The target was a response regulator from Oligoflexus sp., or possibly one domain of it, and the binder was a nanobody.

Target sequence: MGRILAVDDSEVILAELQTILKKDGHEVFVAPNGAAGVAMAQQVAPLDVIITDFNMPEMNGVELTQAIKKDSRFSQTSIVMLTTENSTELRKQGLDAGVRVWIVKPVHGESLCKVIGKLLKPKAA

Starting nanobody: QVQLVESGGGLVQAGGSLRLSCAASGRTSNILLSGWFRQAQGKEREFVATIDLLNGKTYYTNSVKGRFTISRDDATNTVYLQMNSLKPEDTAIYYCAAADYWIAGRGTTEEGYNYWGQGTQVTVSS

Here is the predicted structure of the unmutated complex.
Amino acid sequence: MGRILAVDDSEVILAELQTILKKDGHEVFVAPNGAAGVAMAQQVAPLDVIITDFNMPEMNGVELTQAIKKDSRFSQTSIVMLTTENSTELRKQGLDAGVRVWIVKPVHGESLCKVIGKLLKPKAA
Amino acid sequence: QVQLVESGGGLVQAGGSLRLSCAASGRTSNILLSGWFRQAQGKEREFVATIDLLNGKTYYTNSVKGRFTISRDDATNTVYLQMNSLKPEDTAIYYCAAADYWIAGRGTTEEGYNYWGQGTQVTVSS
Repeated sequence: MGRILAVDDSEVILAELQTILKKDGHEVFVAPNGAAGVAMAQQVAPLDVIITDFNMPEMNGVELTQAIKKDSRFSQTSIVMLTTENSTELRKQGLDAGVRVWIVKPVHGESLCKVIGKLLKPKAA
Repeated sequence: QVQLVESGGGLVQAGGSLRLSCAASGRTSNILLSGWFRQAQGKEREFVATIDLLNGKTYYTNSVKGRFTISRDDATNTVYLQMNSLKPEDTAIYYCAAADYWIAGRGTTEEGYNYWGQGTQVTVSS
């Protein structure tokens, strides 16, 4: 059971993510772009996971990650980059910004739920 | 969605060599990470080697460095483990693993993988 924000400029992808993640028992928030994503995160904190697309106009997923990670309320929030863009350079940019998980679209619902479950597991004390 | 089939295991004398193969089928275009784990009788399954399929970078557990080489053939969606200078302590069931997600810092742990083969036995006699 987790609190998850999904950020993607595709309404179809957001609807798909909501269906997958709600069926898996999570509370899901959505935003249609990076700026809306930052605003939503601030409104609904705390968040366990933020899933973001890379290619979004004006504020891409790496920039969103940077903005989120400047706020100490999200220091423990796991960032998942879900994107059609897959290159060594983009993954390194994501990692440097604080992205923890990289997934190439199209999303396989079982794989997404598995990785979310792994991110939500309590760390050993 | 992705199926992994190992082959190439068997019985070999110490100092010998074996090459394991892991053939992937299904939605293989999204596989980002592939590797090998092994489980000796009575022990926990342990990491052996991994290859990042995006950049080709490889990582090995210390006990196999210099003796084992992981490689890939993108044309056949197959990952190999070349095992040289085998020792009795290398005796184990070897499992191929793959992931269609990449978790930073977890490529050397089971948590980093979501597809597993059924395993192939490697037995090294002294």

The site centered on a target strand running from Val101 to Val104. On one side lay a helix bearing Arg91 and Leu95, and on the other a helix bearing Ser111, Val115 and Lys118. Numbering is sequential along each chain and follows no antibody scheme. All structures and changes in binding were predicted by computation, and none was confirmed by measurement. Every mutation was made in the nanobody and compared with the parent, the best design up to that point.

In the first trial, asparagine 30 to tryptophan in CDR1 made for a far worse predicted binder. The asparagine had hydrogen-bonded to the backbone of target Pro106, whereas the tryptophan only rested against that proline. Binder Leu32, Leu54 and Tyr101 also lost some packing, suggesting that the bulky ring unsettled the wider interface.

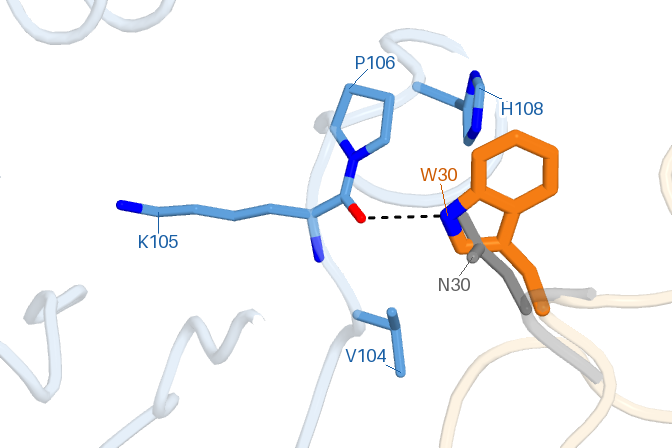
Asparagine 30 to tryptophan near target Pro106 and His108, with the old side chain gray, the new one orange and target residues blue. The close-ups each come from a single predicted structure, whose polar contacts are dashed; the text counts only contacts that most of the models share.

When leucine 32 to tyrosine, tyrosine 101 to glutamine and glutamate 110 to leucine were made together, expected binding was far poorer. No reliable complex emerged. In the parent, Leu32 had covered target Trp102 and Val104, while Tyr101 in CDR3 lay against target Ile103, Ser111 and Val115 and hydrogen-bonded to Lys118. Glutamine would cover that greasy patch poorly, though the blame could not be divided.

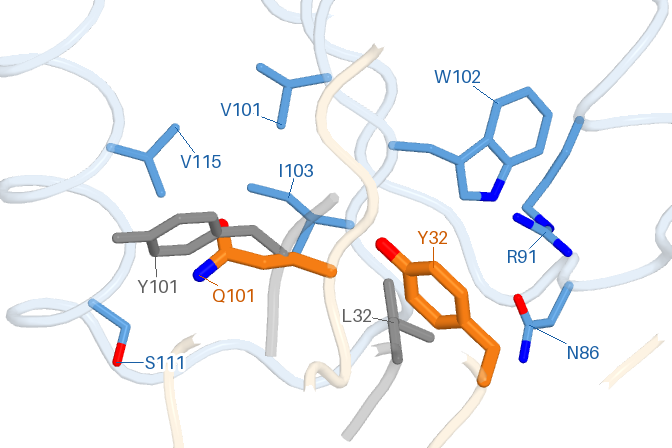
Tyrosine 101 to glutamine and leucine 32 to tyrosine, with target Trp102, Ile103 and Val115.

The next trial concerned aspartate 100 to valine in CDR3: predicted binding worsened sharply. The aspartate had hydrogen-bonded to target Ser111, which a valine side chain cannot do. This mutation alone left the placement of the nanobody uncertain, so the aspartate probably anchored the loop or supported its shape.

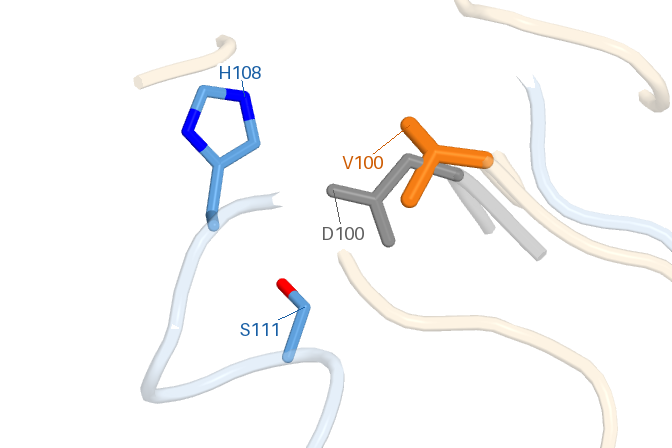
Aspartate 100 to valine beside target His108 and Ser111.

Carrying aspartate 100 to valine, tyrosine 101 to proline, glutamate 111 to aspartate and tyrosine 115 to methionine, the binder formed a far weaker modelled interaction than the parent. Again it found no dependable position. The side chains of binder Asp100 and Tyr115 had both bonded to target Ser111, and the valine had already been enough to cause such a loss.

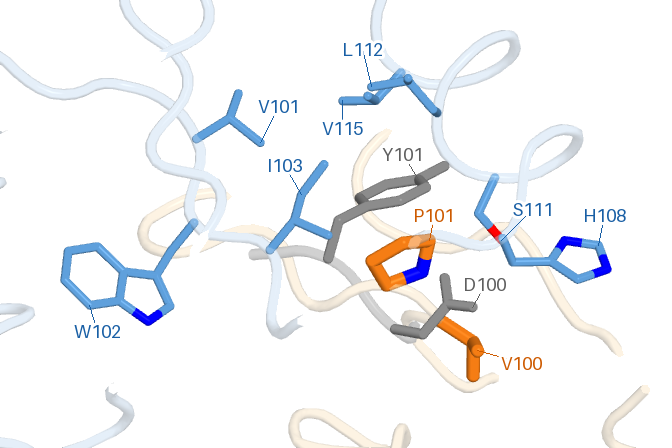
Tyrosine 101 to proline and aspartate 100 to valine, laid onto the parent's pose near target Ile103, Ser111 and Val115.

Bearing leucine 32 to valine, glutamate 111 to glycine and tyrosine 115 to tryptophan, the nanobody was predicted to bind less strongly. The shorter valine no longer reached target Trp102 and Val104, and the tryptophan only grazed Ser111. Glycine kept the bond to target Lys118, since that came from the backbone. A new hydrogen bond from binder Asn114 to target Lys114 apparently did not compensate.

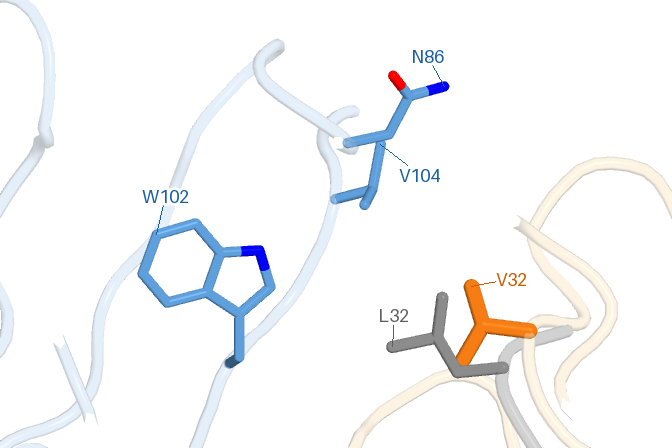
Leucine 32 to valine near target Trp102 and Val104.

Together, arginine 27 to threonine, asparagine 30 to threonine, tyrosine 113 to glutamate and asparagine 114 to serine made for a much worse predicted binder. Binder Thr30 leaned on target His108 and gave up the Pro106 bond, and position 113 lost its backbone bond to target Lys118. Binder Ser114 still reached target Ser111, but binder Tyr115 no longer did. Both CDR1 and CDR3 seemed to have loosened.

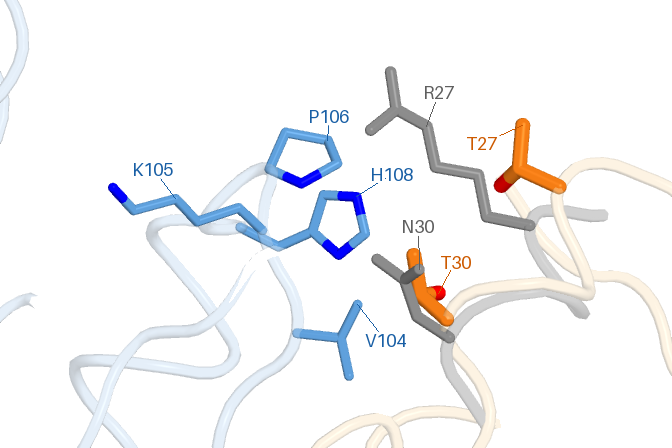
Asparagine 30 to threonine and arginine 27 to threonine near target Pro106 and His108.

With leucine 32 to threonine, aspartate 52 to histidine, leucine 54 to aspartate and tyrosine 115 to phenylalanine, binding was expected to be far poorer. The complex could not be modelled with confidence. In the parent's CDR2, Asp52 had formed a salt bridge with target Arg91, and Leu54 had covered target Asn86, Ser87, Thr88 and Arg91. Removing both the charge pair and the nonpolar cover was a plausible cause.

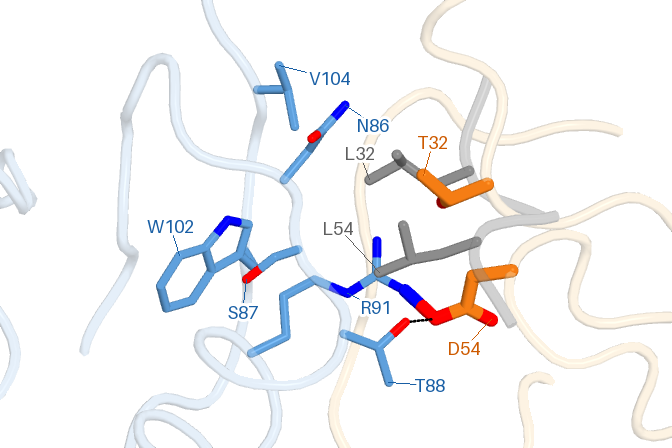
Leucine 54 to aspartate and leucine 32 to threonine, with target Thr88, Arg91 and Trp102.

Next came alanine 104 to valine in CDR3: predicted binding worsened. Both residues lay against target Arg100 and paired with its backbone, so the contacts did not explain the result. A branched side chain may simply have fitted less comfortably.

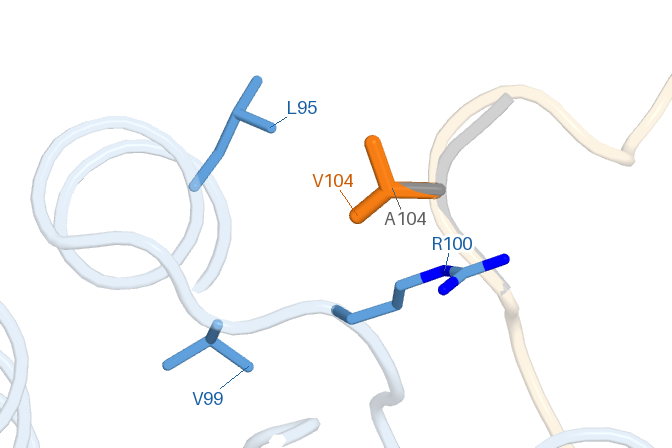
Alanine 104 to valine beside target Leu95, Val99 and Arg100.

Carrying tryptophan 102 to phenylalanine in CDR3, the binder formed a stronger modelled interaction than the parent. The smaller ring still sat against target Arg91 and Leu95, and the backbone bond to the target's own Trp102 remained, although packing on that residue was lost. A single ring perhaps suited the space between helix and strand better. This design became the parent.

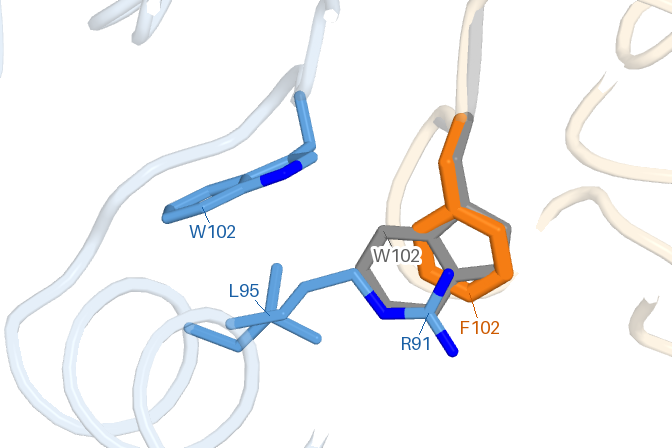
Tryptophan 102 to phenylalanine among target Arg91, Leu95 and Trp102.

Bearing aspartate 52 to asparagine, asparagine 55 to serine, aspartate 100 to isoleucine and isoleucine 103 to leucine, the nanobody was predicted to bind far less strongly. It had no trustworthy placement. The mutations removed the charge paired with target Arg91 and the group bonded to target Ser111, and reshaped the side chain that had touched target Val101 and Val115. Little could be concluded about the leucine in such company.

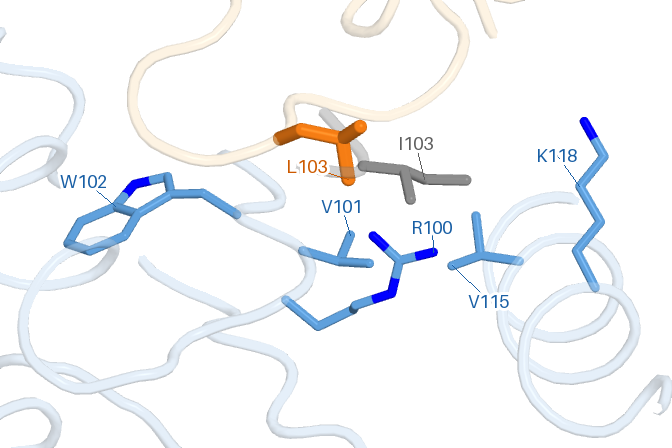
Isoleucine 103 to leucine near target Val101 and Val115.

The combination of arginine 27 to leucine, aspartate 100 to serine and tyrosine 101 to glycine made for a far worse predicted binder. Its position on the target was unresolved. In this parent, Arg27 had hydrogen-bonded to target His108, which leucine's side chain cannot do. Serine shortened the reach toward target Ser111, and glycine removed the ring that had covered target Ile103 and Val115.

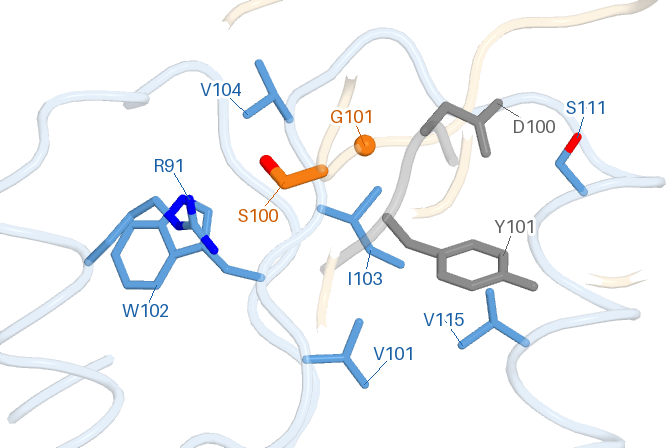
Tyrosine 101 to glycine and aspartate 100 to serine near target Ile103, Ser111 and Val115.

When leucine 54 to arginine was made alone, expected binding was poorer. Leucine had spanned target Asn86, Ser87, Thr88 and Arg91, but arginine touched only Asn86. Repulsion from target Arg91 may have turned it away.

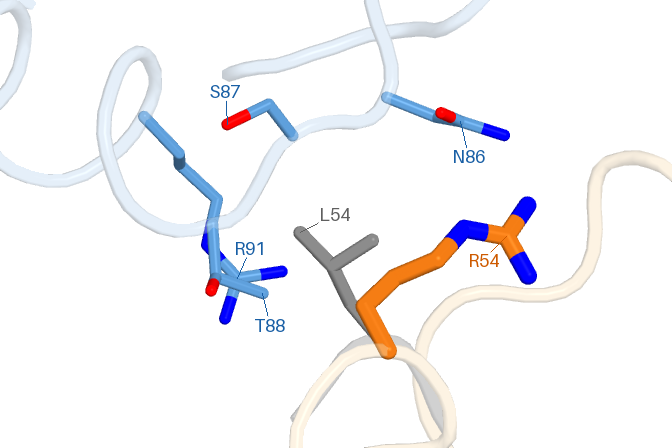
Leucine 54 to arginine beside target Asn86, Ser87, Thr88 and Arg91.

Another trial joined asparagine 30 to serine, leucine 32 to glutamine, tyrosine 101 to leucine and glutamate 111 to alanine: predicted binding worsened greatly. Binder Gln32 gained hydrogen bonds to target Arg91 and the Trp102 backbone. However, Ser30 lost the bonds to the backbone of target Val104 and Pro106, and Leu101 kept only its contact with target Val115. The bond from binder Asp100 to target Ser111 also disappeared. These losses probably outweighed any gain.

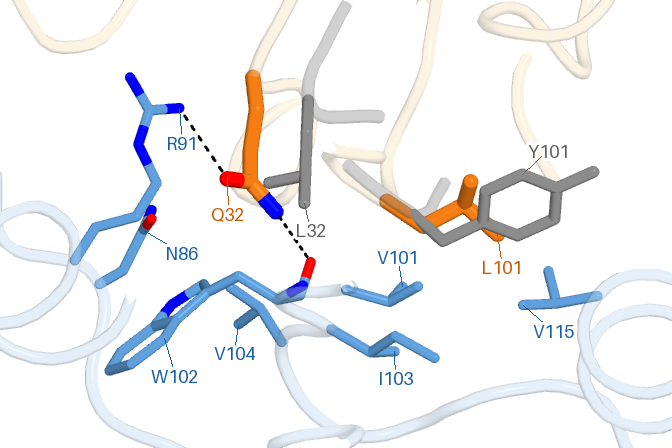
Tyrosine 101 to leucine and leucine 32 to glutamine, with target Arg91, Trp102 and Val115.

Carrying phenylalanine 102 to tyrosine, tyrosine 113 to glutamine and tyrosine 115 to phenylalanine, the binder formed a stronger modelled interaction than the parent. Binder Tyr102 kept target Leu95 and the backbone pairing but lost packing on Arg91, while Gln113 preserved the backbone bond to target Lys118. Phe115 gave up the bond to target Ser111, which was evidently dispensable here. The gain may have come indirectly, as binder Asn30 bonded to target His108 and binder Asn114 to target Lys114. All three mutations were carried forward.

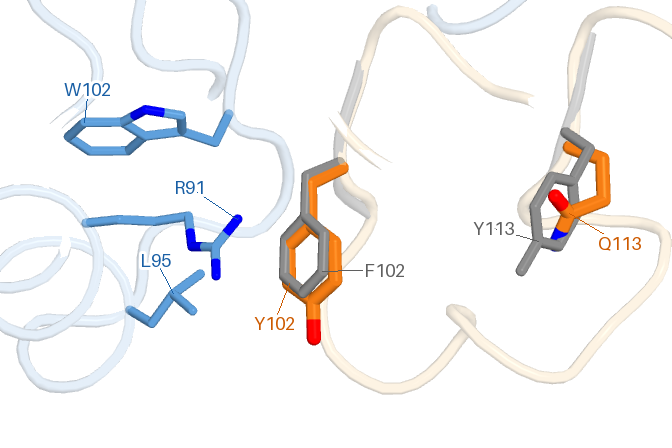
Phenylalanine 102 to tyrosine and tyrosine 113 to glutamine, with target Arg91, Leu95 and Trp102.

Bearing leucine 32 to glutamine, leucine 54 to tyrosine, arginine 106 to glutamate and glycine 107 to alanine, the nanobody was predicted to bind more strongly. Binder Arg106 had sat near the like charge of target Arg100, and glutamate turned this into a salt bridge. Gln32 again bonded to target Arg91 and the Trp102 backbone, this time with binder Asn30 and Tyr101 in place. Tyr54 kept the leucine's footprint and added a backbone bond to target Thr88, while Ala107 made no lasting contact. Binder Tyr102 regained target Arg91, though Asn30 lost its His108 bond. No one mutation could be credited, and the whole set passed into the new parent.

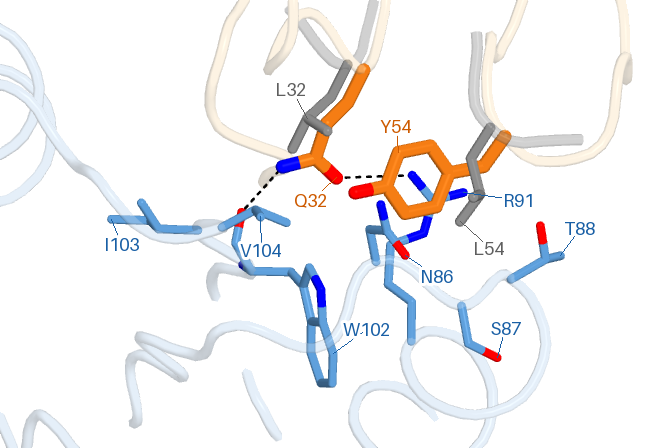
Leucine 54 to tyrosine and leucine 32 to glutamine, with target Thr88, Arg91 and Trp102.

Together, asparagine 55 to tryptophan, aspartate 100 to asparagine and glutamate 110 to tryptophan made for a far worse predicted binder. No convincing complex was obtained. Binder positions 55 and 110 had only brushed the target, and their new rings may have crowded it. Asparagine resembles aspartate in shape but lacks its charge, which may have mattered beside target Ser111.

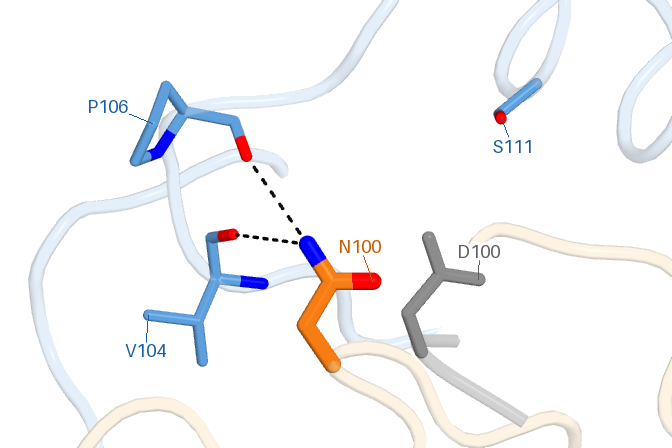
Aspartate 100 to asparagine near target Val104, Pro106 and Ser111.

The best design overall was the one that introduced Tyr54 and Glu106, and it was predicted to bind far better than the start. It also carried Gln32, Tyr102, Ala107, Gln113 and Phe115.

Final nanobody: QVQLVESGGGLVQAGGSLRLSCAASGRTSNIQLSGWFRQAQGKEREFVATIDLYNGKTYYTNSVKGRFTISRDDATNTVYLQMNSLKPEDTAIYYCAAADYYIAGEATTEEGQNFWGQGTQVTVSS

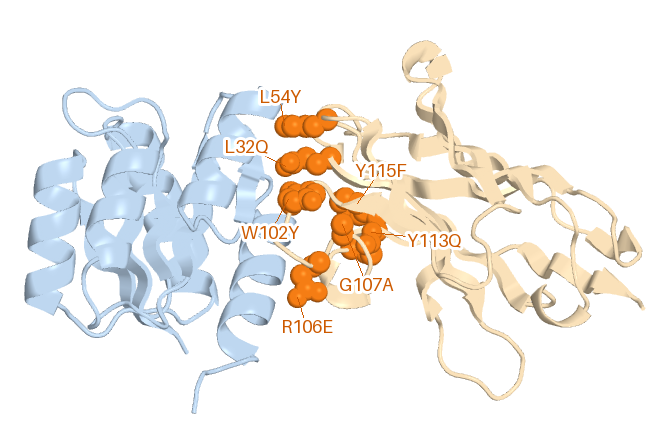
The whole final complex, with the target pale blue, the binder pale orange and side chains that differ from the start as orange spheres.

The predictions favored a CDR3 whose backbone paired with target Arg100 and Trp102. Along that loop they favored aspartate at 100 for target Ser111, tyrosine at 101 and isoleucine at 103 around target Val115, a single aromatic ring at 102 against target Leu95, and a small alanine at 104. Every variant that replaced binder Asp100, Tyr101 or Asn30 fared far worse, although Tyr101 was never changed alone.

Around this core, the best design met the target's positive charges with acidic or polar partners: binder Asp52 and Gln32 for target Arg91, Glu106 for target Arg100, and Glu111 for target Lys121. Binder Asn30 bonded to the target backbone, and a large uncharged residue at 54 covered the stretch around target Thr88. The predictions argued against positive charge near the target's arginines, extra bulk at binder positions 30 and 104, and a nonpolar replacement for Asp100.